Engineer: The target is the muconolactone isomerase domain-containing protein from a Saprospiraceae bacterium.

Target sequence: MKNVFLIELELNFSFRNQIQTASRLMNQMLADGQIQIYGISRDLNRMWITTVADSELEVWELVSHLPVESIMDPVITTLNTYNQAINMIFPSVSLN

Starting nanobody, numbered sequentially along the chain: EVQLVESGGGLVQAGGSLRLSCVASGILSSSAILAWYRQPPGNERDWVATIKGDETYYADSVKGRFTVSRDNAKNTLYLQMNSLEPEDTATYYCWDWNRGIWGQGTLVTVSS

A model of the two together, with the target as the first chain:
């Protein structure tokens, strides 16, 4: 049975030197379906990730393979409810 | 200021057992998130196990053979390794998720 997990991370100071590499990794994980959403705070101190997994073990495997030197204090929460806005793109031309 | 020191590595025959220790120089919180990683020769560091409070998590490759535990009174993290295989040969590191620090590692060599 799959669940949705929220992963909250603190980013240490060295993350600022790795932001382009980390963003490329996170975008690849989005493209591969390993994670569903991620966000990084404007001050570069926090990251949030949502992922779908069978167990918290799979979530720890994901977290444990991130660049651990750049992250701290992971908090993993199993979500009871997960909803997101549908991203809608309307054509600029008239229908018909 | 805070250090982690691993010990207990060595040479062991396949099928044998070892217990690794990681002693913290500061006080470990009972809520600390601690982990073992290993780096096989010529390879990247791989996750082995994590302990968070009373919860333990293991990589598939060690599940059922390795046990992570801690003794908060001694500020020590342990890894009991049973049924060792040559593929377990690596330098083993402890990691503190809360402080963001590594130990210096202890070498485990498993001969066939």

Analyst: All structures and outcomes here are model predictions, and none has been checked by experiment.

Engineer: What does Trp97Leu do? This CDR3 tryptophan packs against the target's Trp60, Val63, Val68, Ile71 and Pro74, and shares a backbone hydrogen bond with its Asp73.

Analyst: It is predicted to diminish binding sharply, so the starting design remains the running best. The model finds no reliable placement. Leucine probably cannot span the hydrophobic patch that the large ring covers in this arrangement.

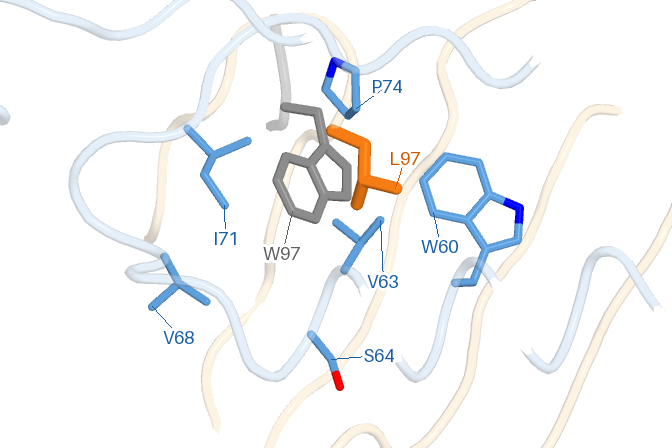
Trp97Leu near the target's Trp60, Val68 and Pro74, with the old side chain gray, the new one orange and target residues blue. Each close-up shows one of several predicted models, with close polar atoms joined by dashes; the text follows the consensus of the predictions, so the two can differ.

Engineer: And Lys52Val in CDR2, where the lysine only grazes the target's Trp60?

Analyst: That mutant is far inferior by the score. Its position on the target becomes uncertain, which so faint a contact does not explain.

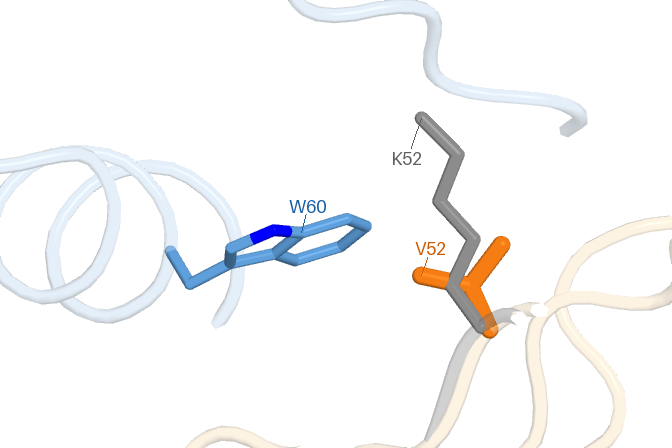
Lys52Val, overlaid on the earlier pose, beside the target's Trp60.

Engineer: What about Trp97Leu/Gly100Ala? Trp97 covers that hydrophobic patch, while Gly100, also in CDR3, brushes the target's Met72.

Analyst: The pair is predicted to diminish binding greatly, and no dependable complex emerges. Trp97Leu does the same alone, so we learn only that alanine does not rescue it.

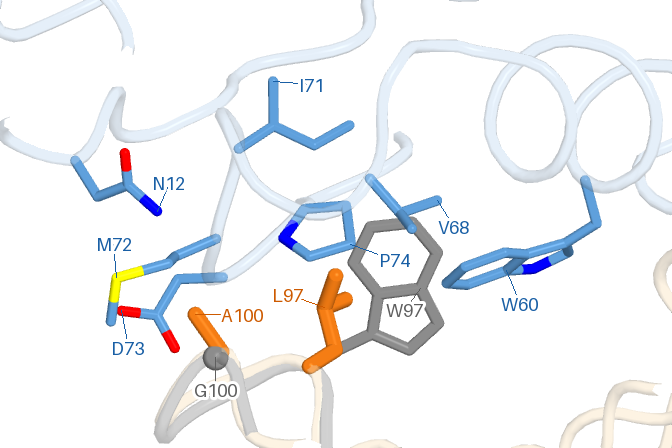
Trp97Leu/Gly100Ala, overlaid on the earlier pose, near the target's Trp60, Val68 and Met72.

Engineer: How does Trp97Lys fare at the same patch, between the target's Trp60 and Pro74?

Analyst: By the score it is much inferior. The placement is again unreliable. Lysine gives up the broad ring and would bring a charge among nonpolar side chains, likely a costly exchange.

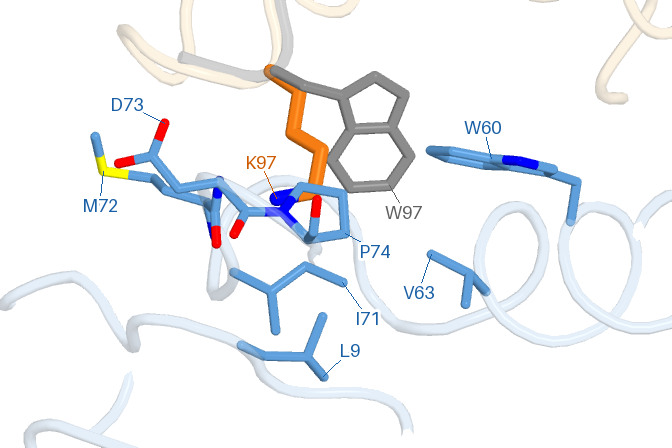
Trp97Lys, overlaid on the earlier pose, near the target's Trp60, Val63 and Ile71.

Engineer: Take Asn98Asp/Arg99Tyr in CDR3. Asn98 hydrogen-bonds to the target's Asp73, and Arg99 lightly touches its Met72.

Analyst: Together they are predicted to diminish binding substantially. No convincing pose forms. Adding a negative charge beside Asp73 while removing a positive one may cause repulsion, but neither replacement is isolated.

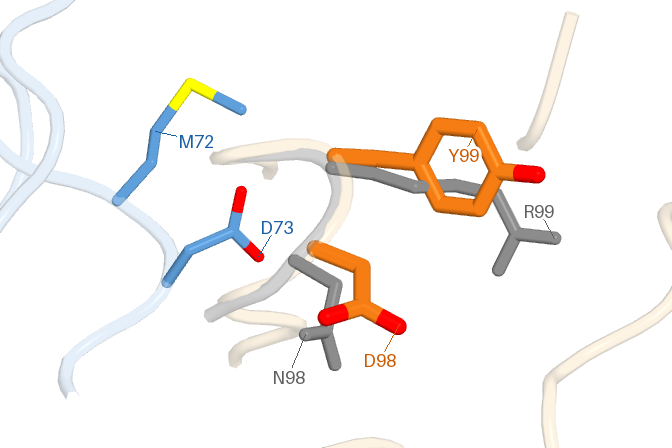
Asn98Asp/Arg99Tyr, overlaid on the earlier pose, beside the target's Met72 and Asp73.

Engineer: What happens with Gly100Asp, at the glycine that skims the target's Met72?

Analyst: The mutant is inferior by a wide margin in the score. The model cannot seat it confidently. Aspartate may be too bulky there, or unwelcome near the target's acidic Glu69.

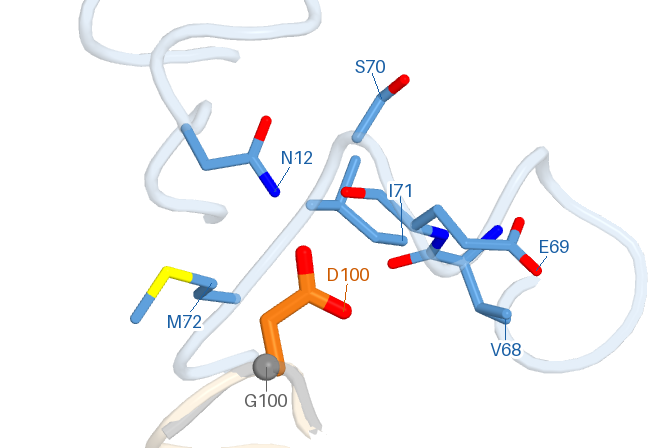
Gly100Asp, overlaid on the earlier pose, near the target's Glu69, Ile71 and Met72.

Engineer: And Trp95Asn? This CDR3 tryptophan rests against the target's Val68.

Analyst: It is predicted to diminish binding severely. The complex is poorly defined, plausibly because a small polar amide cannot cover a hydrophobic valine as the ring does.

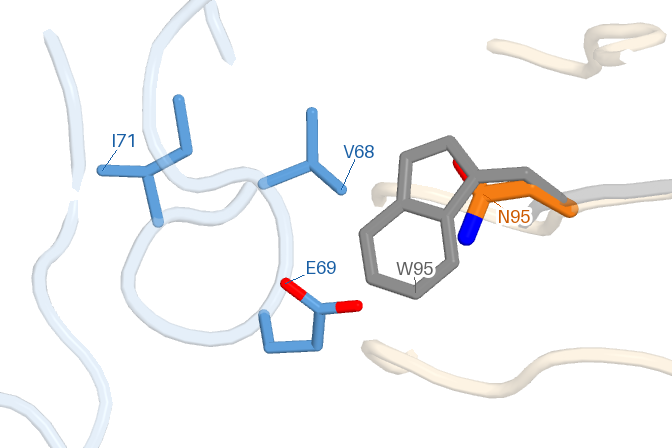
Trp95Asn, overlaid on the earlier pose, near the target's Val68, Glu69 and Ile71.

Engineer: What of Asn98Ser/Arg99Asn, again at the hydrogen bond to the target's Asp73 and the light touch on Met72?

Analyst: This mutant is inferior by the score, so the starting design is still the running best. There is no trustworthy pose. Serine may be too short to reach Asp73, or the arginine's charge may be missed.

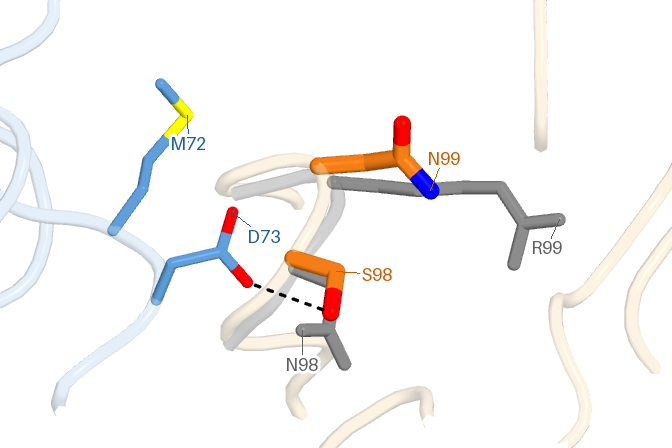
Asn98Ser/Arg99Asn beside the target's Met72 and Asp73.

Engineer: How about Tyr57Val/Trp97Leu? The binder's Tyr57, in CDR2, hydrogen-bonds to the target's Glu56 and packs on its Glu56, Leu57 and Trp60. Trp97 covers the hydrophobic patch.

Analyst: The pair is predicted to boost binding greatly and becomes the running best. Val57 lies against the target's Glu61, while Leu97 packs on Val68 and keeps the backbone bond to Asp73. The binder's Arg45 gains a salt bridge to Glu69, its Trp47 reaches His65, and its Thr50 trades packing on Trp60 for a hydrogen bond to Ser64. Its Ile33 leaves Pro74, and its Glu55 no longer sits near the like-charged Glu56.

Shrinking both aromatics seems to let the nanobody settle differently, with its framework more engaged. Since Trp97Leu alone fares badly, Val57 makes the difference, though we cannot tell whether it would help with Trp97 present.

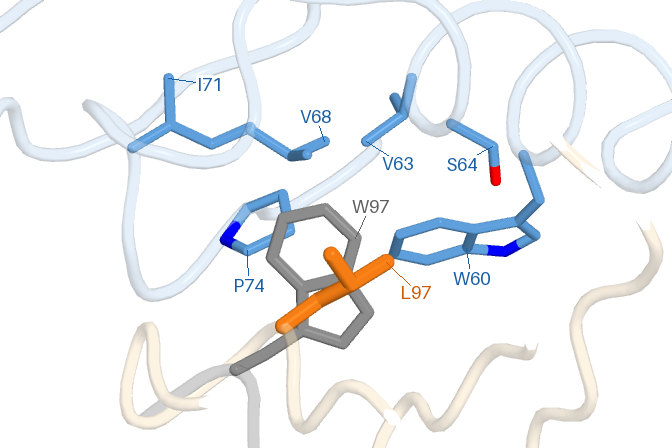
Trp97Leu near the target's Trp60, Ser64, Val68 and Pro74.

Engineer: On that running best, what does Val57Arg do, given that the valine contacts the target's Glu61?

Analyst: It is predicted to diminish binding heavily. The model loses confidence in the placement. Despite the acidic neighbors, a long side chain may not fit where the nanobody now sits.

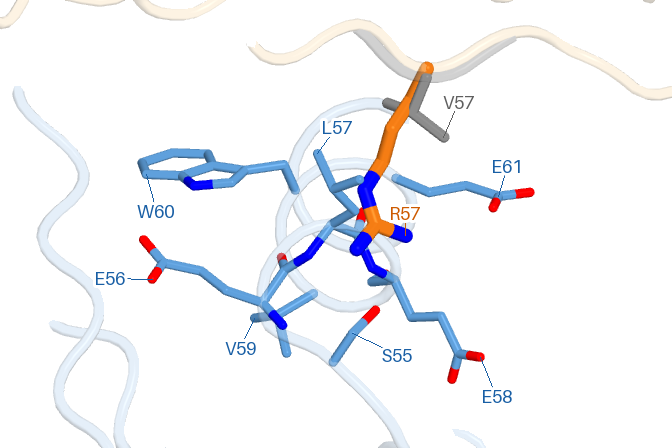
Val57Arg, overlaid on the earlier pose, near the target's Glu56, Glu58 and Glu61.

Engineer: And Glu55Lys/Asn98Val? Glu55, in CDR2, just brushes the target's Leu57, and Asn98 shares a backbone hydrogen bond with its Asp73.

Analyst: The score puts that mutant down as far inferior. It has no settled pose. Branched valine might distort the backbone facing Asp73, but the charge reversal could equally be responsible.

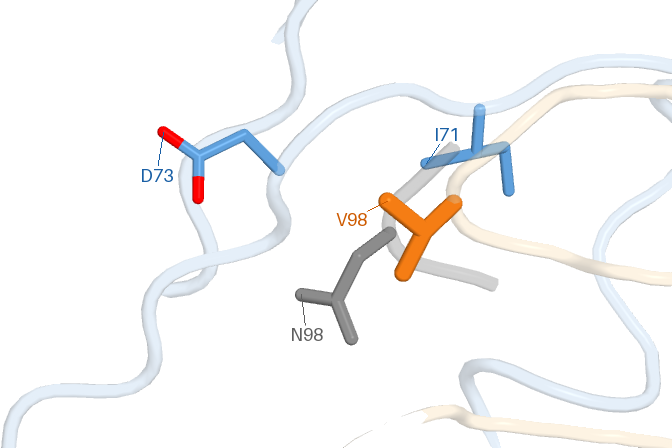
Asn98Val beside the target's Ile71 and Asp73.

Engineer: Consider Trp95Phe/Gly100Ile. Trp95 now packs on the target's Val68 and Glu69, and Gly100 grazes its Ile71 and Met72.

Analyst: A large drop in binding is predicted. Phe95 keeps Val68 but loses Glu69, and Ile100 presses against Ile71, Met72 and Pro74. The binder's Tyr37 and Leu97 both leave Val68, though its Trp102 arrives there. Leu97 moves onto Trp60, and Lys52 shifts from Trp60 to Glu56. The new contacts seem to come at the expense of the existing fit, with neither replacement singled out.

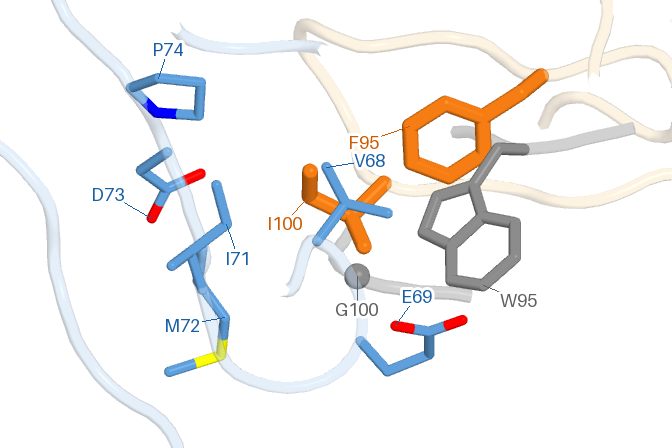
Trp95Phe/Gly100Ile near the target's Val68, Glu69, Ile71 and Met72.

Engineer: What about Val57Tyr/Asn98Gly, at the valine against the target's Glu61 and the asparagine whose backbone pairs with Asp73?

Analyst: It is vastly inferior by the score, with no reliable pose. It restores Tyr57 alongside Leu97, a combination that already fares poorly. Glycine may also loosen CDR3, but its share is unknown.

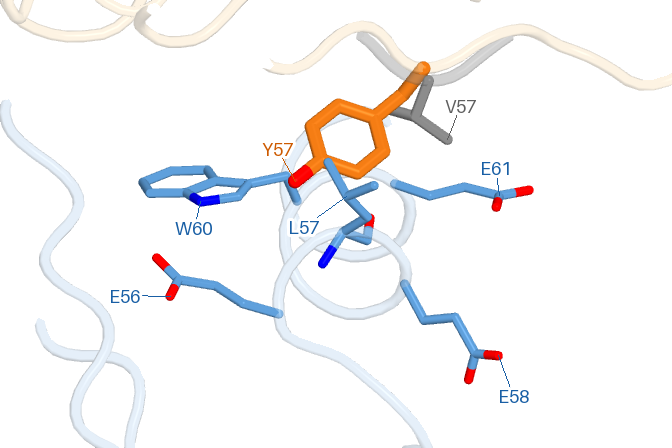
Val57Tyr, overlaid on the earlier pose, near the target's Glu56, Trp60 and Glu61.

Engineer: And Gly100Ala by itself, where the glycine skims the target's Ile71 and Met72?

Analyst: That is predicted to boost binding, and it joins Val57 and Leu97 in the running best. Ala100 lightly touches the target's Asn12, Val68, Glu69, Ile71 and Met72, although Leu97 loses its backbone bond to Asp73. A methyl group may fill a small gap or steady the loop without pushing the partners apart.

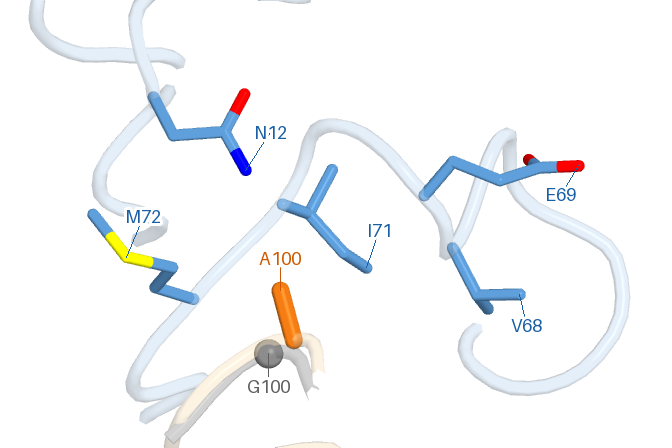
Gly100Ala near the target's Asn12, Val68, Glu69, Ile71 and Met72.

Engineer: How does Thr56Val/Trp95Asn compare? Thr56, in CDR2, grazes the target's Leu57, and Trp95 lies on its Val68 and Glu69.

Analyst: By the score it is inferior to the running best. Val56 still only grazes Leu57, and Asn95 makes no lasting contact, while the binder's Trp102 picks up Val68. Losing Trp95 is the likelier cause, since that replacement alone also hurts the starting design.

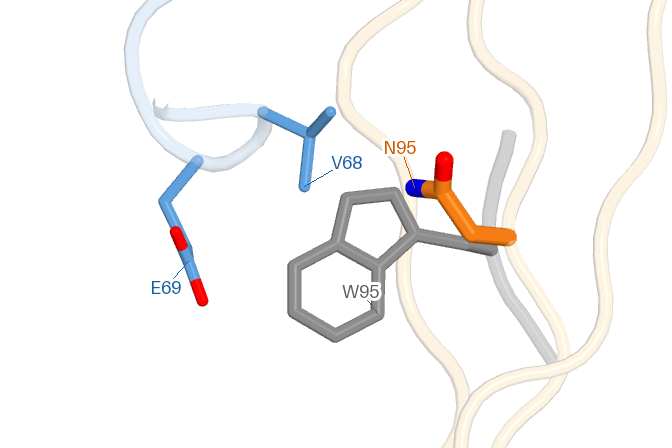
Trp95Asn beside the target's Val68 and Glu69.

Engineer: What does Ala100Trp do? The alanine has light contacts with the target's Asn12 and its loop from Val68 to Met72.

Analyst: It is predicted to diminish binding drastically. No credible placement remains. A gap that accepts a methyl group probably has no room for a double ring.

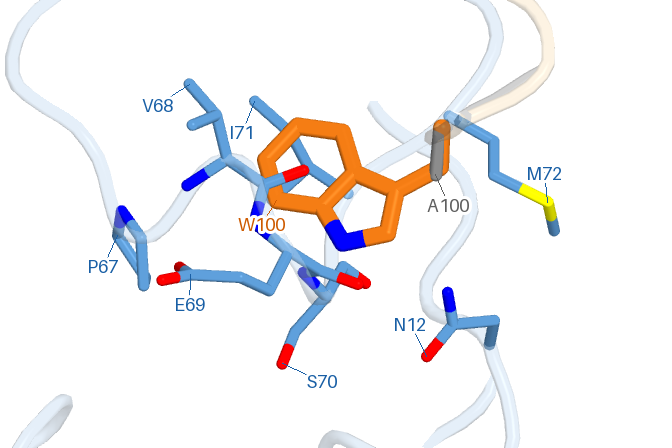
Ala100Trp, overlaid on the earlier pose, near the target's Asn12, Glu69 and Met72.

Engineer: And Lys52Val on the present running best, where the lysine packs against the target's Trp60?

Analyst: Here it is superior by the score, and it is carried into the running best. Val52 packs on Trp60 too, perhaps offering the ring a compact nonpolar surface without a charge to accommodate. The same replacement hurts the starting design, where Lys52 scarcely reaches Trp60, so the benefit seems to depend on how the nanobody sits.

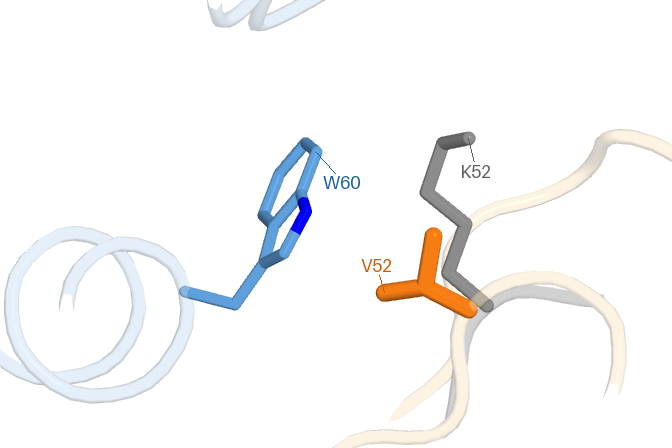
Lys52Val beside the target's Trp60.

Engineer: What about Leu97Ile, at the leucine that rests on the target's Val68?

Analyst: Binding is predicted to diminish steeply. Ile97 loses that packing and only brushes the target's Trp60, Val63, Ser64 and Pro74. The binder's Val52 gains contact with Leu57, but its Ile33 loses a contact with Pro74 and its Trp47 a hydrogen bond to Ser64. Isoleucine branches nearer the backbone, so shape seems to matter even at equal size.

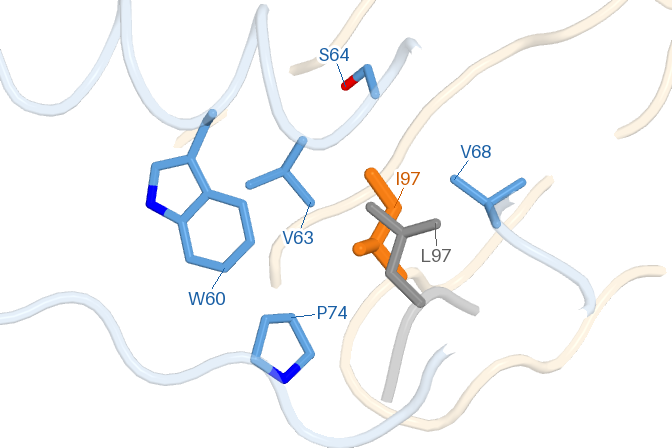
Leu97Ile near the target's Trp60, Ser64, Val68 and Pro74.

Engineer: And Glu55Ile? The binder's glutamate now packs on the target's Leu57.

Analyst: The mutant is far inferior by the score and lacks a dependable pose. The contacts do not explain why, since isoleucine would seem to suit a leucine neighbor.

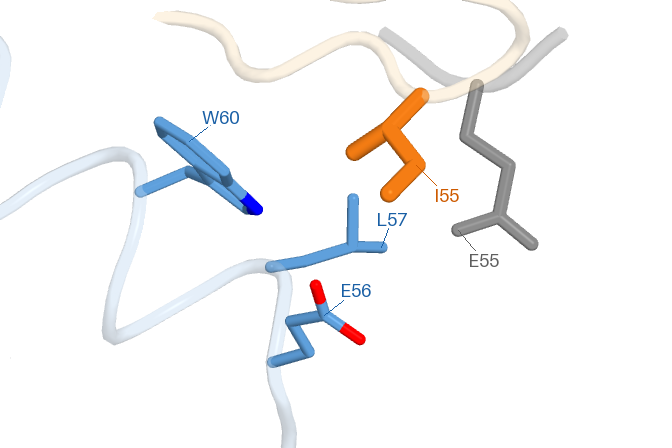
Glu55Ile, overlaid on the earlier pose, near the target's Glu56, Leu57 and Trp60.

Engineer: Which design is best overall?

Analyst: The one carrying Lys52Val/Tyr57Val/Trp97Leu/Gly100Ala. It is far superior to the starting design by the score, and its interface is modelled with confidence.

Final sequence: EVQLVESGGGLVQAGGSLRLSCVASGILSSSAILAWYRQPPGNERDWVATIVGDETVYADSVKGRFTVSRDNAKNTLYLQMNSLEPEDTATYYCWDLNRAIWGQGTLVTVSS

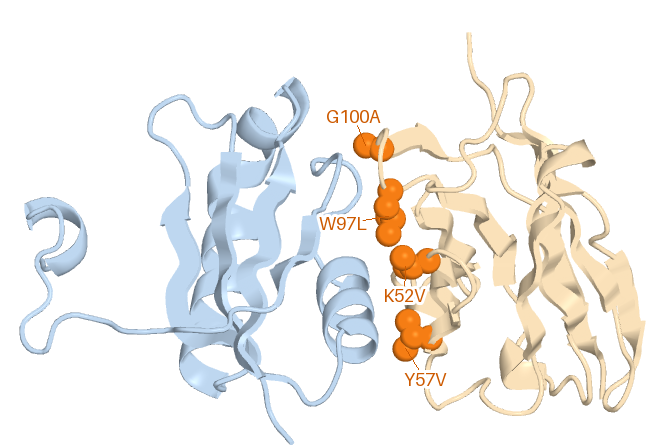
The whole final complex, with the target pale blue, the binder pale orange and the side chains that differ from the start as orange spheres.

Engineer: So what does this target want from a binder?

Analyst: The predictions favor a close fit on two neighboring surfaces. On the target's helical face, compact nonpolar side chains do well: the binder's Ile33 and Val52 meet Trp60, and its Val57 meets Leu57 and Glu61. The binder's Trp47 spreads over Glu61, Ser64 and His65, and joins Tyr37 and Thr50 in hydrogen-bonding to Ser64.

On the target's loop, Val68 wants hydrophobic cover from the binder's Tyr37, Trp95 and Leu97. The target's Glu69 takes a salt bridge from Arg45 and packing from Trp95 and Trp102, while its Asp73 pairs with the backbone of Asn98.

The predictions favor keeping the binder's Trp95, Glu55 and Asn98, though that asparagine is only ever replaced together with another residue. They disfavor long or bulky residues at binder position 57 alongside Leu97, lysine or isoleucine at 97, and acidic or bulky residues at 100, where alanine suits best. Context matters throughout: Leu97 is favored only with Val57, and Val52 and Ala100 help only in designs that already carry that pair.